# Nanobody design against a glutaredoxin domain-containing protein

The target was a glutaredoxin domain-containing protein from Mesangiospermae.

Target sequence: MDKVIMKLASERAVVVFVRSNCGMCHAVTSLLQGELGVNAAVHELDKDPRGRDMERELSRRLGGAAVPAVFVGGSLVGGTNRVMSLHLAGDLVPMLKNAGALWL

Starting nanobody, numbered sequentially rather than by an antibody scheme: QWQLVESGGGLVQAGGSLRLSCTASGRSIIDYIDGWYRQTAGNEREWVAFISESGRTLYADSVKGRFTISRDNAKNTVYLQMNSLKPEDTAVYYCARIELPRNSVQPKEYWGQGTPVTVSS

Here is the predicted structure of the unmutated complex.
Amino acid sequence: MDKVIMKLASERAVVVFVRSNCGMCHAVTSLLQGELGVNAAVHELDKDPRGRDMERELSRRLGGAAVPAVFVGGSLVGGTNRVMSLHLAGDLVPMLKNAGALWL
Amino acid sequence: QWQLVESGGGLVQAGGSLRLSCTASGRSIIDYIDGWYRQTAGNEREWVAFISESGRTLYADSVKGRFTISRDNAKNTVYLQMNSLKPEDTAVYYCARIELPRNSVQPKEYWGQGTPVTVSS
């Protein structure tokens, strides 16, 4: 399951794993896509036959809720609280630029 | 390490206002942010607003323009001013302090016990 997640997470500069009925996921995708203009790939686990196994692995890596799980440049950044915290600290935008997800 | 106590919840009519308070006690040398979340019965907890130590803020789309988060550092207290309240804002409101440890995807979270808010139509 690790290899499946990492392959999907490496296909785009920003990949977000979500559930379609998830308010915390909407907060993160709204920040990335709406506020920051990132062209993030959104992968809905509740619509993937492997989704339960992926949720188990993502929950293990995040130490809590499995979604949202945000990958930047193929590396796990974190869930909602971590991503929002990085943004408020001024660290998220440089990370996105370094991964080629934002264009100046 | 952090103890958080919310207050200010209650019953209010639609269109009205409430101010929630969250007082933190304890110590940390790690940077943190403060925030508000809300939860209705049978649903997952929903993020509402964050404020950084420097005073930068971020709001959920559903509350932008109606809610204002602020901080009084002297009192170690975070406020949520809720204006133009709607019945959809009815929830238990939780304050949180989120420590930002270096090189971790797992922030350490401290939560209050919650303060109920009911907005009648």
């Amino acid at each position: 399951m690790d290899k499946v997640i990492m392959k999907l997470a490496s296909e785009r500069a920003v990949v977000v794993f979500v559930r379609s009925n998830c308010g915390m996921c909407h907060a993160v995708t709204s920040l990335l896509q709406g506020e920051l203009g990132v062209n993030a790939a959104v992968h809905e686990l509740d619509k993937d036959p492997r989704g339960r196994d992926m949720e188990r692995e993502l929950s293990r890596r995040l130490g809590g809720a499995a979604v949202p799980a945000v990958f930047v440049g193929g590396s796990l950044v974190g869930g909602t609280n971590r991503v929002m915290s990085l943004h408020l600290a001024g660290d998220l935008v440089p990370m996105l630029k370094n991964a080629g997800a934002l264009w100046l | 390490q952090w103890q958080l106590v919310e207050s200010g919840g209650g019953l209010v009519q639609a269109g009205g206002s409430l101010r929630l308070s969250c007082t933190a006690s304890g110590r940390s040398i790690i940077d943190y942010i403060d925030g508000w979340y809300r939860q209705t019965a049978g649903n997952e907890r929903e993020w509402v607003a964050f404020i950084s130590e420097s005073g930068r803020t971020l709001y959920a789309d559903s509350v932008k323009g109606r809610f204002t988060i602020s901080r009084d550092n002297a009192k170690n207290t975070v406020y949520l001013q809720m204006n133009s309240l709607k019945p959809e804002d009815t929830a238990v409101y939780y304050c949180a302090r989120i420590e930002l440890p270096r090189n971790s995807v797992q922030p350490k979270e401290y939560w209050g016990q919650g303060t109920p808010v009911t907005v009648s139509s």

All structures and outcomes described here came from computational prediction, and none was confirmed by experiment.

## Step 1: E109M

The binder's E109, in CDR3, formed a hydrogen bond with target N81. With methionine in its place, predicted affinity fell, and the starting design remained the reference, the best design so far. The variant could not be placed on the target reliably, so its contacts were unknown. Losing a polar partner for N81 may have been costly in this version of the loop.

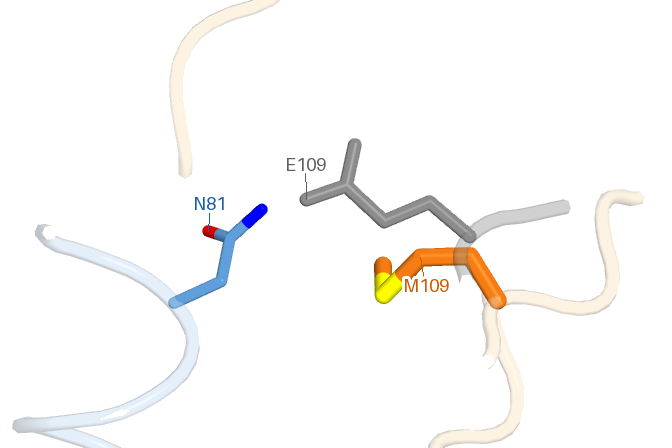
E109M beside target N81, with the old side chain in gray, the new one in orange and the target in blue. Here and below, any dashes link polar atoms that lie close in one sampled model; only those that persist from model to model count as bonds in the text.

## Step 2: P101L

P101, also in CDR3, only grazed target R82. Replacing it with leucine raised predicted affinity, and the variant became the reference.

The backbone of L101 now formed a hydrogen bond with R82, while the binder's neighboring L100 gained packing against target R82 and L86. Proline restricts backbone geometry, so the benefit probably came from letting the loop settle differently, more than from the leucine side chain itself.

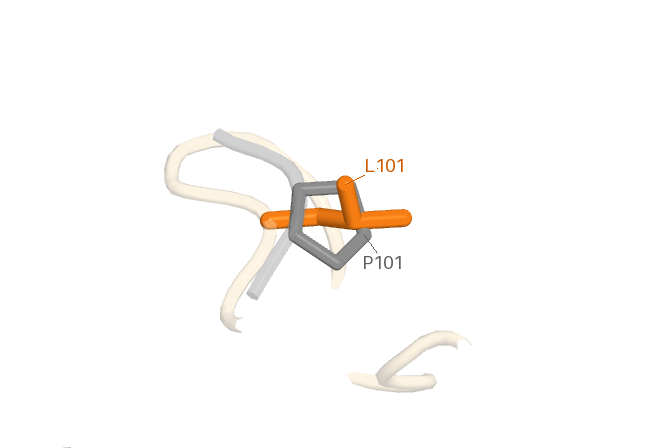
P101L in close-up, with no target residue near enough to be drawn.

## Step 3: V105P

In CDR3, V105 rested against L76 and V77 on a strand of the target. Predicted affinity fell sharply when it became proline, and the replacement was dropped. P105 still reached L76 but no longer V77. Reduced hydrophobic contact or a stiffer backbone may have been responsible, at least in the loop as it then stood.

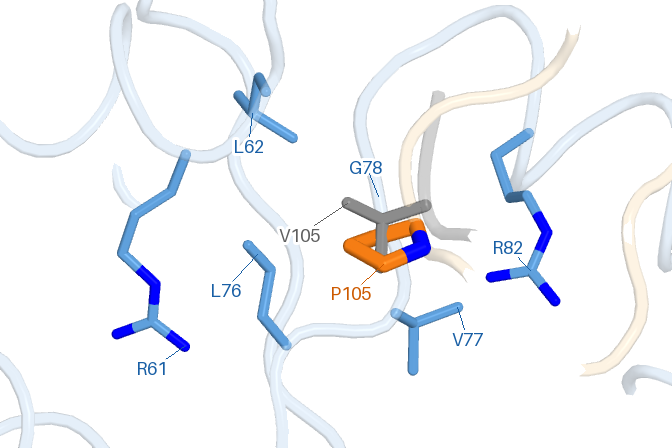
V105P with target R61, L62, L76, V77, G78 and R82.

## Step 4: P107V

In the reference, CDR3's P107 lay against target R82. Valine here brought a rise in predicted affinity, giving a new reference that carried P101L/P107V. V107 packed against both N81 and R82, at the start of a target helix. A small branched side chain on a less constrained backbone plausibly fitted that surface better.

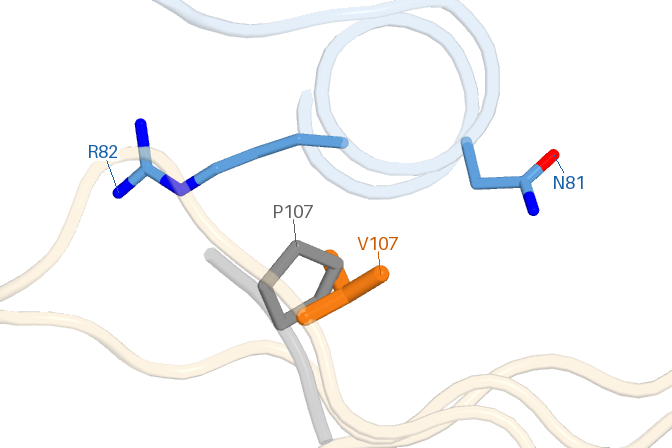
P107V with target N81 and R82.

## Step 5: L58W

L58, in CDR2, nestled against M84, H87 and L88, farther along the same target helix. Tryptophan lowered predicted affinity, so the reference stood. W58 retained contact only with M84. Although a larger side chain offers more hydrophobic surface, the rigid indole apparently could not follow the contours that leucine had covered.

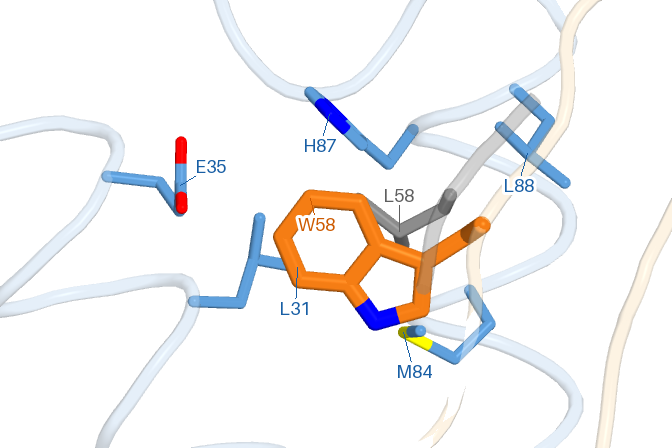
L58W with target L31, E35, M84, H87 and L88.

## Step 6: R56T/E109I

R56, in CDR2, donated hydrogen bonds to the backbone of target H87 and L88 and leaned on L88, while E109 in CDR3 was hydrogen-bonded to target N81. With both replaced, predicted affinity fell, and neither change was kept.

T56 preserved the packing but not the hydrogen bonds, and I109 hardly reached N81. Elsewhere, binder S52 gained contact with L88, but the framework lost its links from Y37 to target M24, E44 to target R19 and D61 to target S30. Threonine was probably too short to reach the backbone at the helix end, though the loss could not be assigned to either replacement alone.

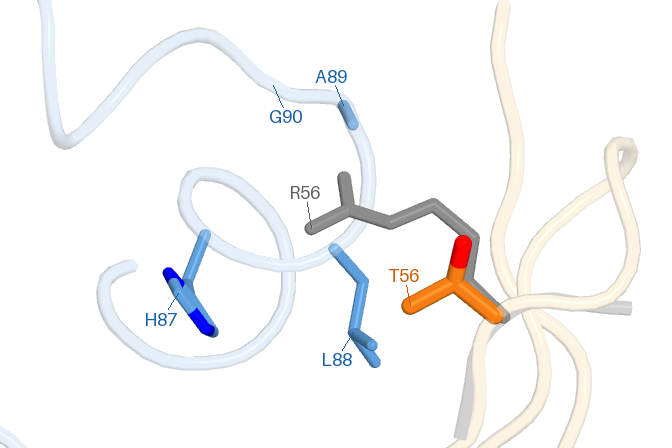
R56T with target H87, L88, A89 and G90.

## Step 7: V105P/Q106V

Binder V105 contacted target L76 and V77. Its CDR3 neighbor Q106 formed a hydrogen bond with the backbone of target R61 and lay against target L62 and G63. The double replacement lowered predicted affinity and was set aside.

P105 touched only L76, and V106 only L62. Valine lacks both the reach and the amide of glutamine, which could explain part of the fall, but this step did not separate the two effects.

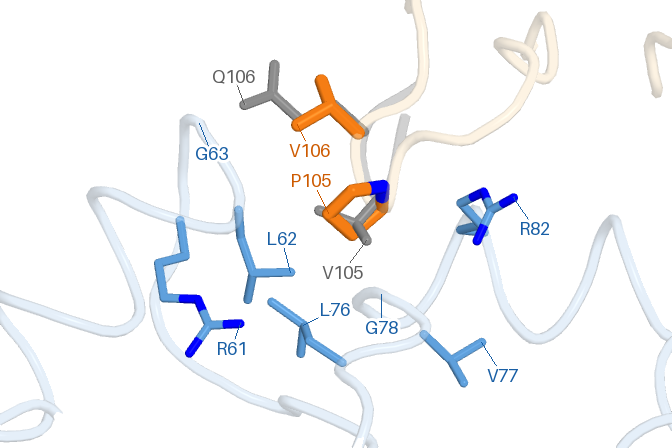
V105P/Q106V with target R61, L62, G63, L76, V77, G78 and R82.

## Step 8: L58I/L101I

Two binder leucines became isoleucines: L58 in CDR2, which covered target M84, H87 and L88, and L101 in CDR3, whose backbone bonded to target R82. Predicted affinity fell, so both leucines stayed.

I58 met only L88, I101 had no stable contact with the target, and binder L100 lost its packing against target L86. Isoleucine is the same size as leucine but branches closer to the backbone. That difference in shape may have disturbed either site, or both.

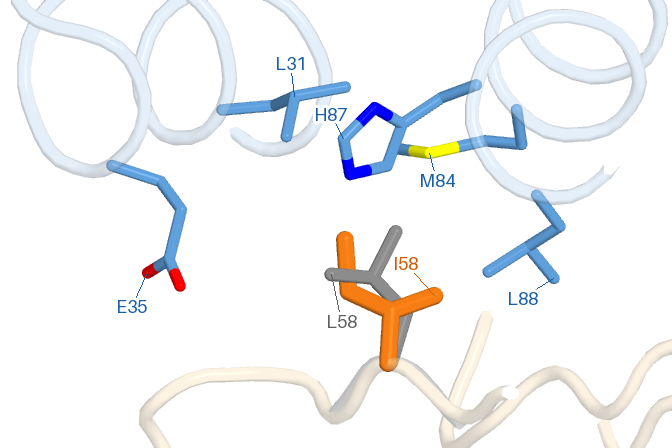
L58I with target L31, E35, M84, H87 and L88.

## Step 9: Q106I/V107T

Within CDR3, Q106 engaged the backbone of target R61 along with L62 and G63, and V107 sat against target N81 and R82. Predicted affinity was essentially unchanged by replacing the pair, and the reference was retained.

I106 contacted only L62, while T107, similar in shape to valine, kept the same partners. The contacts did not explain why losing the hydrogen bond to R61 carried no clear cost here.

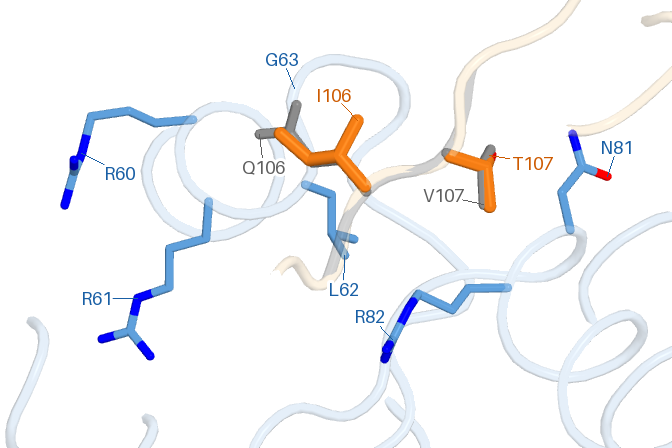
Q106I/V107T with target R60, R61, L62, G63, N81 and R82.

## Step 10: V105P/E109M

In the reference's CDR3, V105 lay on target L76 and V77, and E109 formed its hydrogen bond with target N81. With proline and methionine introduced together, predicted affinity rose. The reference now carried P101L/V105P/P107V/E109M.

P105 touched L76 alone, and M109 packed against N81 in place of the hydrogen bond. Binder S52 gained contact with target L88, while the framework contacts of Y37, E44 and D61 with target M24, R19 and S30, respectively, disappeared. The same shifts had accompanied a fall in step 6, so they did not by themselves explain the rise.

Each replacement had lowered predicted affinity when made singly, but in earlier designs that still had P107. Their effects therefore seemed to depend on the rest of CDR3, perhaps because positions 105, 107 and 109 jointly set the shape of the loop.

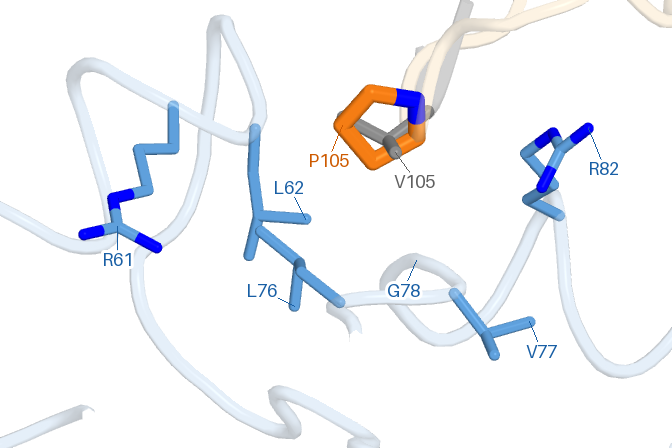
V105P with target R61, L62, L76, V77, G78 and R82.

## Step 11: P105V

Binder P105, which rested on target L76, was returned to valine while M109 stayed in place. Predicted affinity fell, and the proline was kept.

V105 regained target V77, but binder Q106 lost contact with target G63. This reversal isolated position 105 and showed that proline was favored in the current loop, in contrast to step 3. It may have helped by positioning its neighbor, a benefit that would depend on the surrounding sequence.

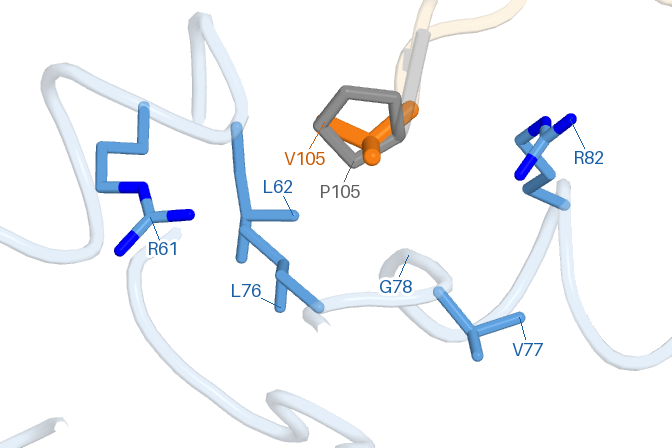
P105V with target R61, L62, L76, V77, G78 and R82.

## Step 12: T57Y

T57, in CDR2, made only glancing contact with target L88. Tyrosine left predicted affinity about level and was not adopted. Y57 likewise just brushed L88, suggesting that this side chain pointed largely away from the interface, where extra bulk mattered little.

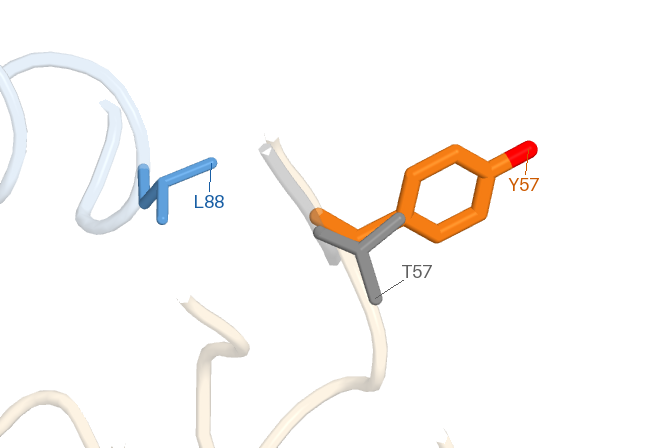
T57Y with target L88.

## Step 13: L58F

In the current reference, CDR2's L58 packed against target M84 and L88. Phenylalanine caused a large fall in predicted affinity, so leucine remained. No dependable binding arrangement emerged from which to read new contacts. Taken with L58W, the result suggested that an aromatic ring fitted poorly against this part of the helix.

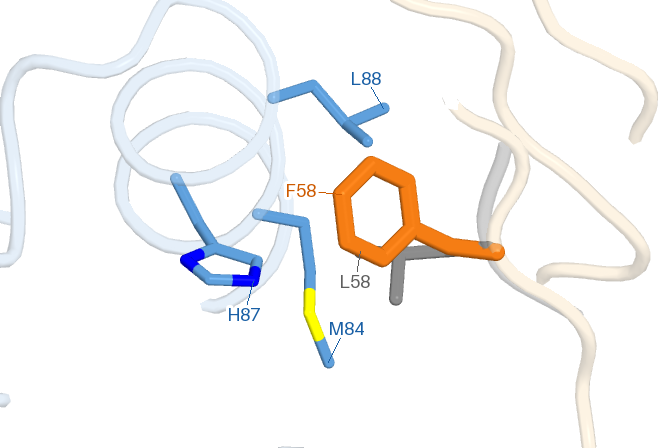
L58F, laid onto the reference's pose, with target M84, H87 and L88.

## Step 14: T57V/S104Y

T57 in CDR2 skimmed target L88, and S104 in CDR3 formed a backbone hydrogen bond with target R82. Predicted affinity fell steeply with the two replacements, and both were discarded.

V57 stayed marginal and Y104 kept the backbone bond, but binder Q106 no longer touched target G63. Because position 57 had tolerated tyrosine, added bulk at 104 was the likelier cause, though it was never tested alone. The modest change in contacts did not account for so large a fall.

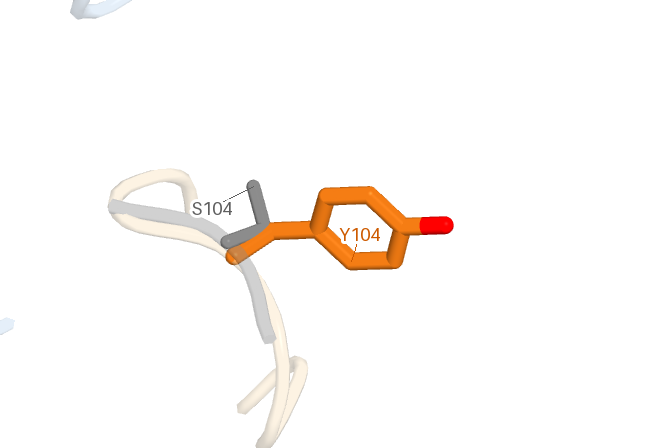
S104Y in close-up, with no target residue near enough to be drawn.

## Step 15: I33V/Q106L

I33, in CDR1, sat against target S85 and L88, while Q106 in CDR3 bonded to the backbone of target R61 and contacted L62 and G63. Together, the replacements lowered predicted affinity, leaving the reference as it was.

V33 kept the same partners. L106 retained L62 and gained a backbone hydrogen bond with target R82, but gave up R61 and G63. The missing amide, looser packing by the smaller valine, or both could have caused the fall.

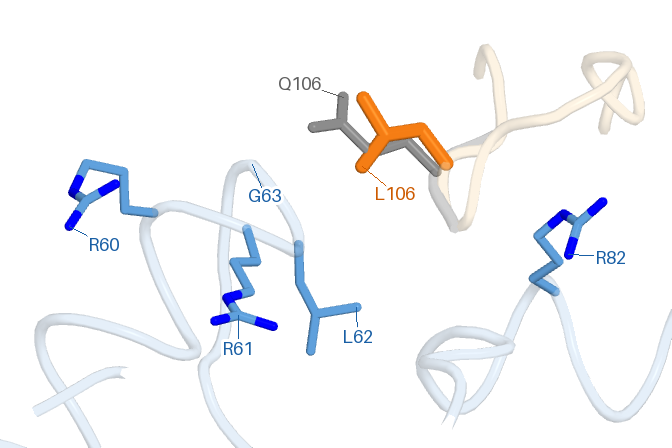
Q106L with target R60, R61, L62, G63 and R82.

## Step 16: Q106V

Binder Q106, with its hydrogen bond to the backbone of target R61 and its packing against L62 and G63, was now replaced alone. Predicted affinity fell, and glutamine was retained.

V106 reached only L62. A long side chain ending in an amide probably suited this stretch of target backbone better than a short hydrophobic one. Step 9 nevertheless suggested that the hydrogen bond was not indispensable in every setting.

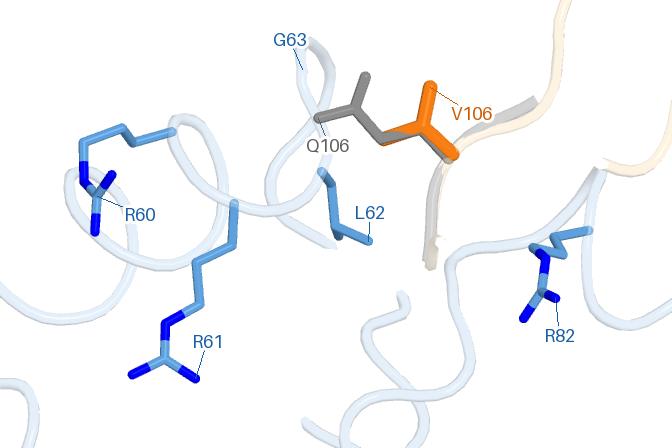
Q106V with target R60, R61, L62, G63 and R82.

## The final design and what the predictions favor

The best design was the reference from step 10, carrying P101L/V105P/P107V/E109M: QWQLVESGGGLVQAGGSLRLSCTASGRSIIDYIDGWYRQTAGNEREWVAFISESGRTLYADSVKGRFTISRDNAKNTVYLQMNSLKPEDTAVYYCARIELLRNSPQVKMYWGQGTPVTVSS

Its predicted affinity was far above that of the starting nanobody, and its interface was modelled with moderate confidence.

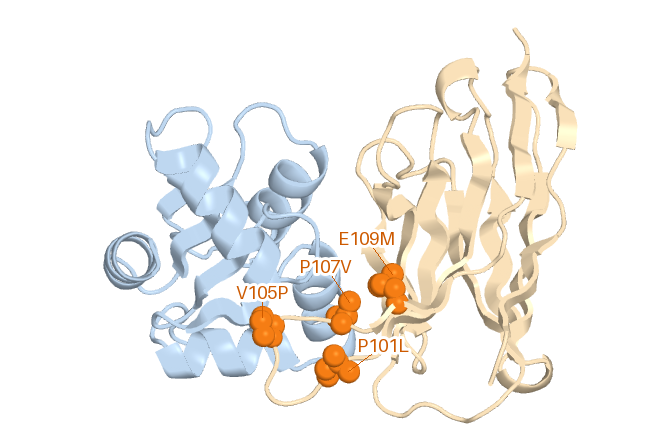
The whole final complex, with the target in pale blue, the binder in pale orange and the side chains that differ from the start as orange spheres.

The modelled interface centered on the target helix running from N81 to A89. Binder I33, W47, F50, S52 and L58 together covered target M84, S85 and L88, with W47 also reaching target M24 and A27. Binder R56 bonded to the backbone near the helix end, and Y37 to target N81. The predictions favored keeping this mostly hydrophobic face, particularly leucine at 58, although several of its residues were never varied.

All the retained replacements lay in CDR3. There, the predictions favored leucine at 101, whose backbone joined that of S104 in bonding to target R82, while L100 covered target S85 and L86. They also favored a small branched residue at 107, glutamine at 106 and, in that setting, proline at 105 together with methionine at 109.

The changes to avoid, by these predictions, were aromatic residues at 58 and valine at 106. Less certainly, since they came only in pairs, so were a bulky residue at 104, a short one at 56, and isoleucine at 58 or 101. Positions 105 and 109 were best judged with the rest of the loop, because the same replacement could accompany a fall in predicted affinity in one background and a rise in another.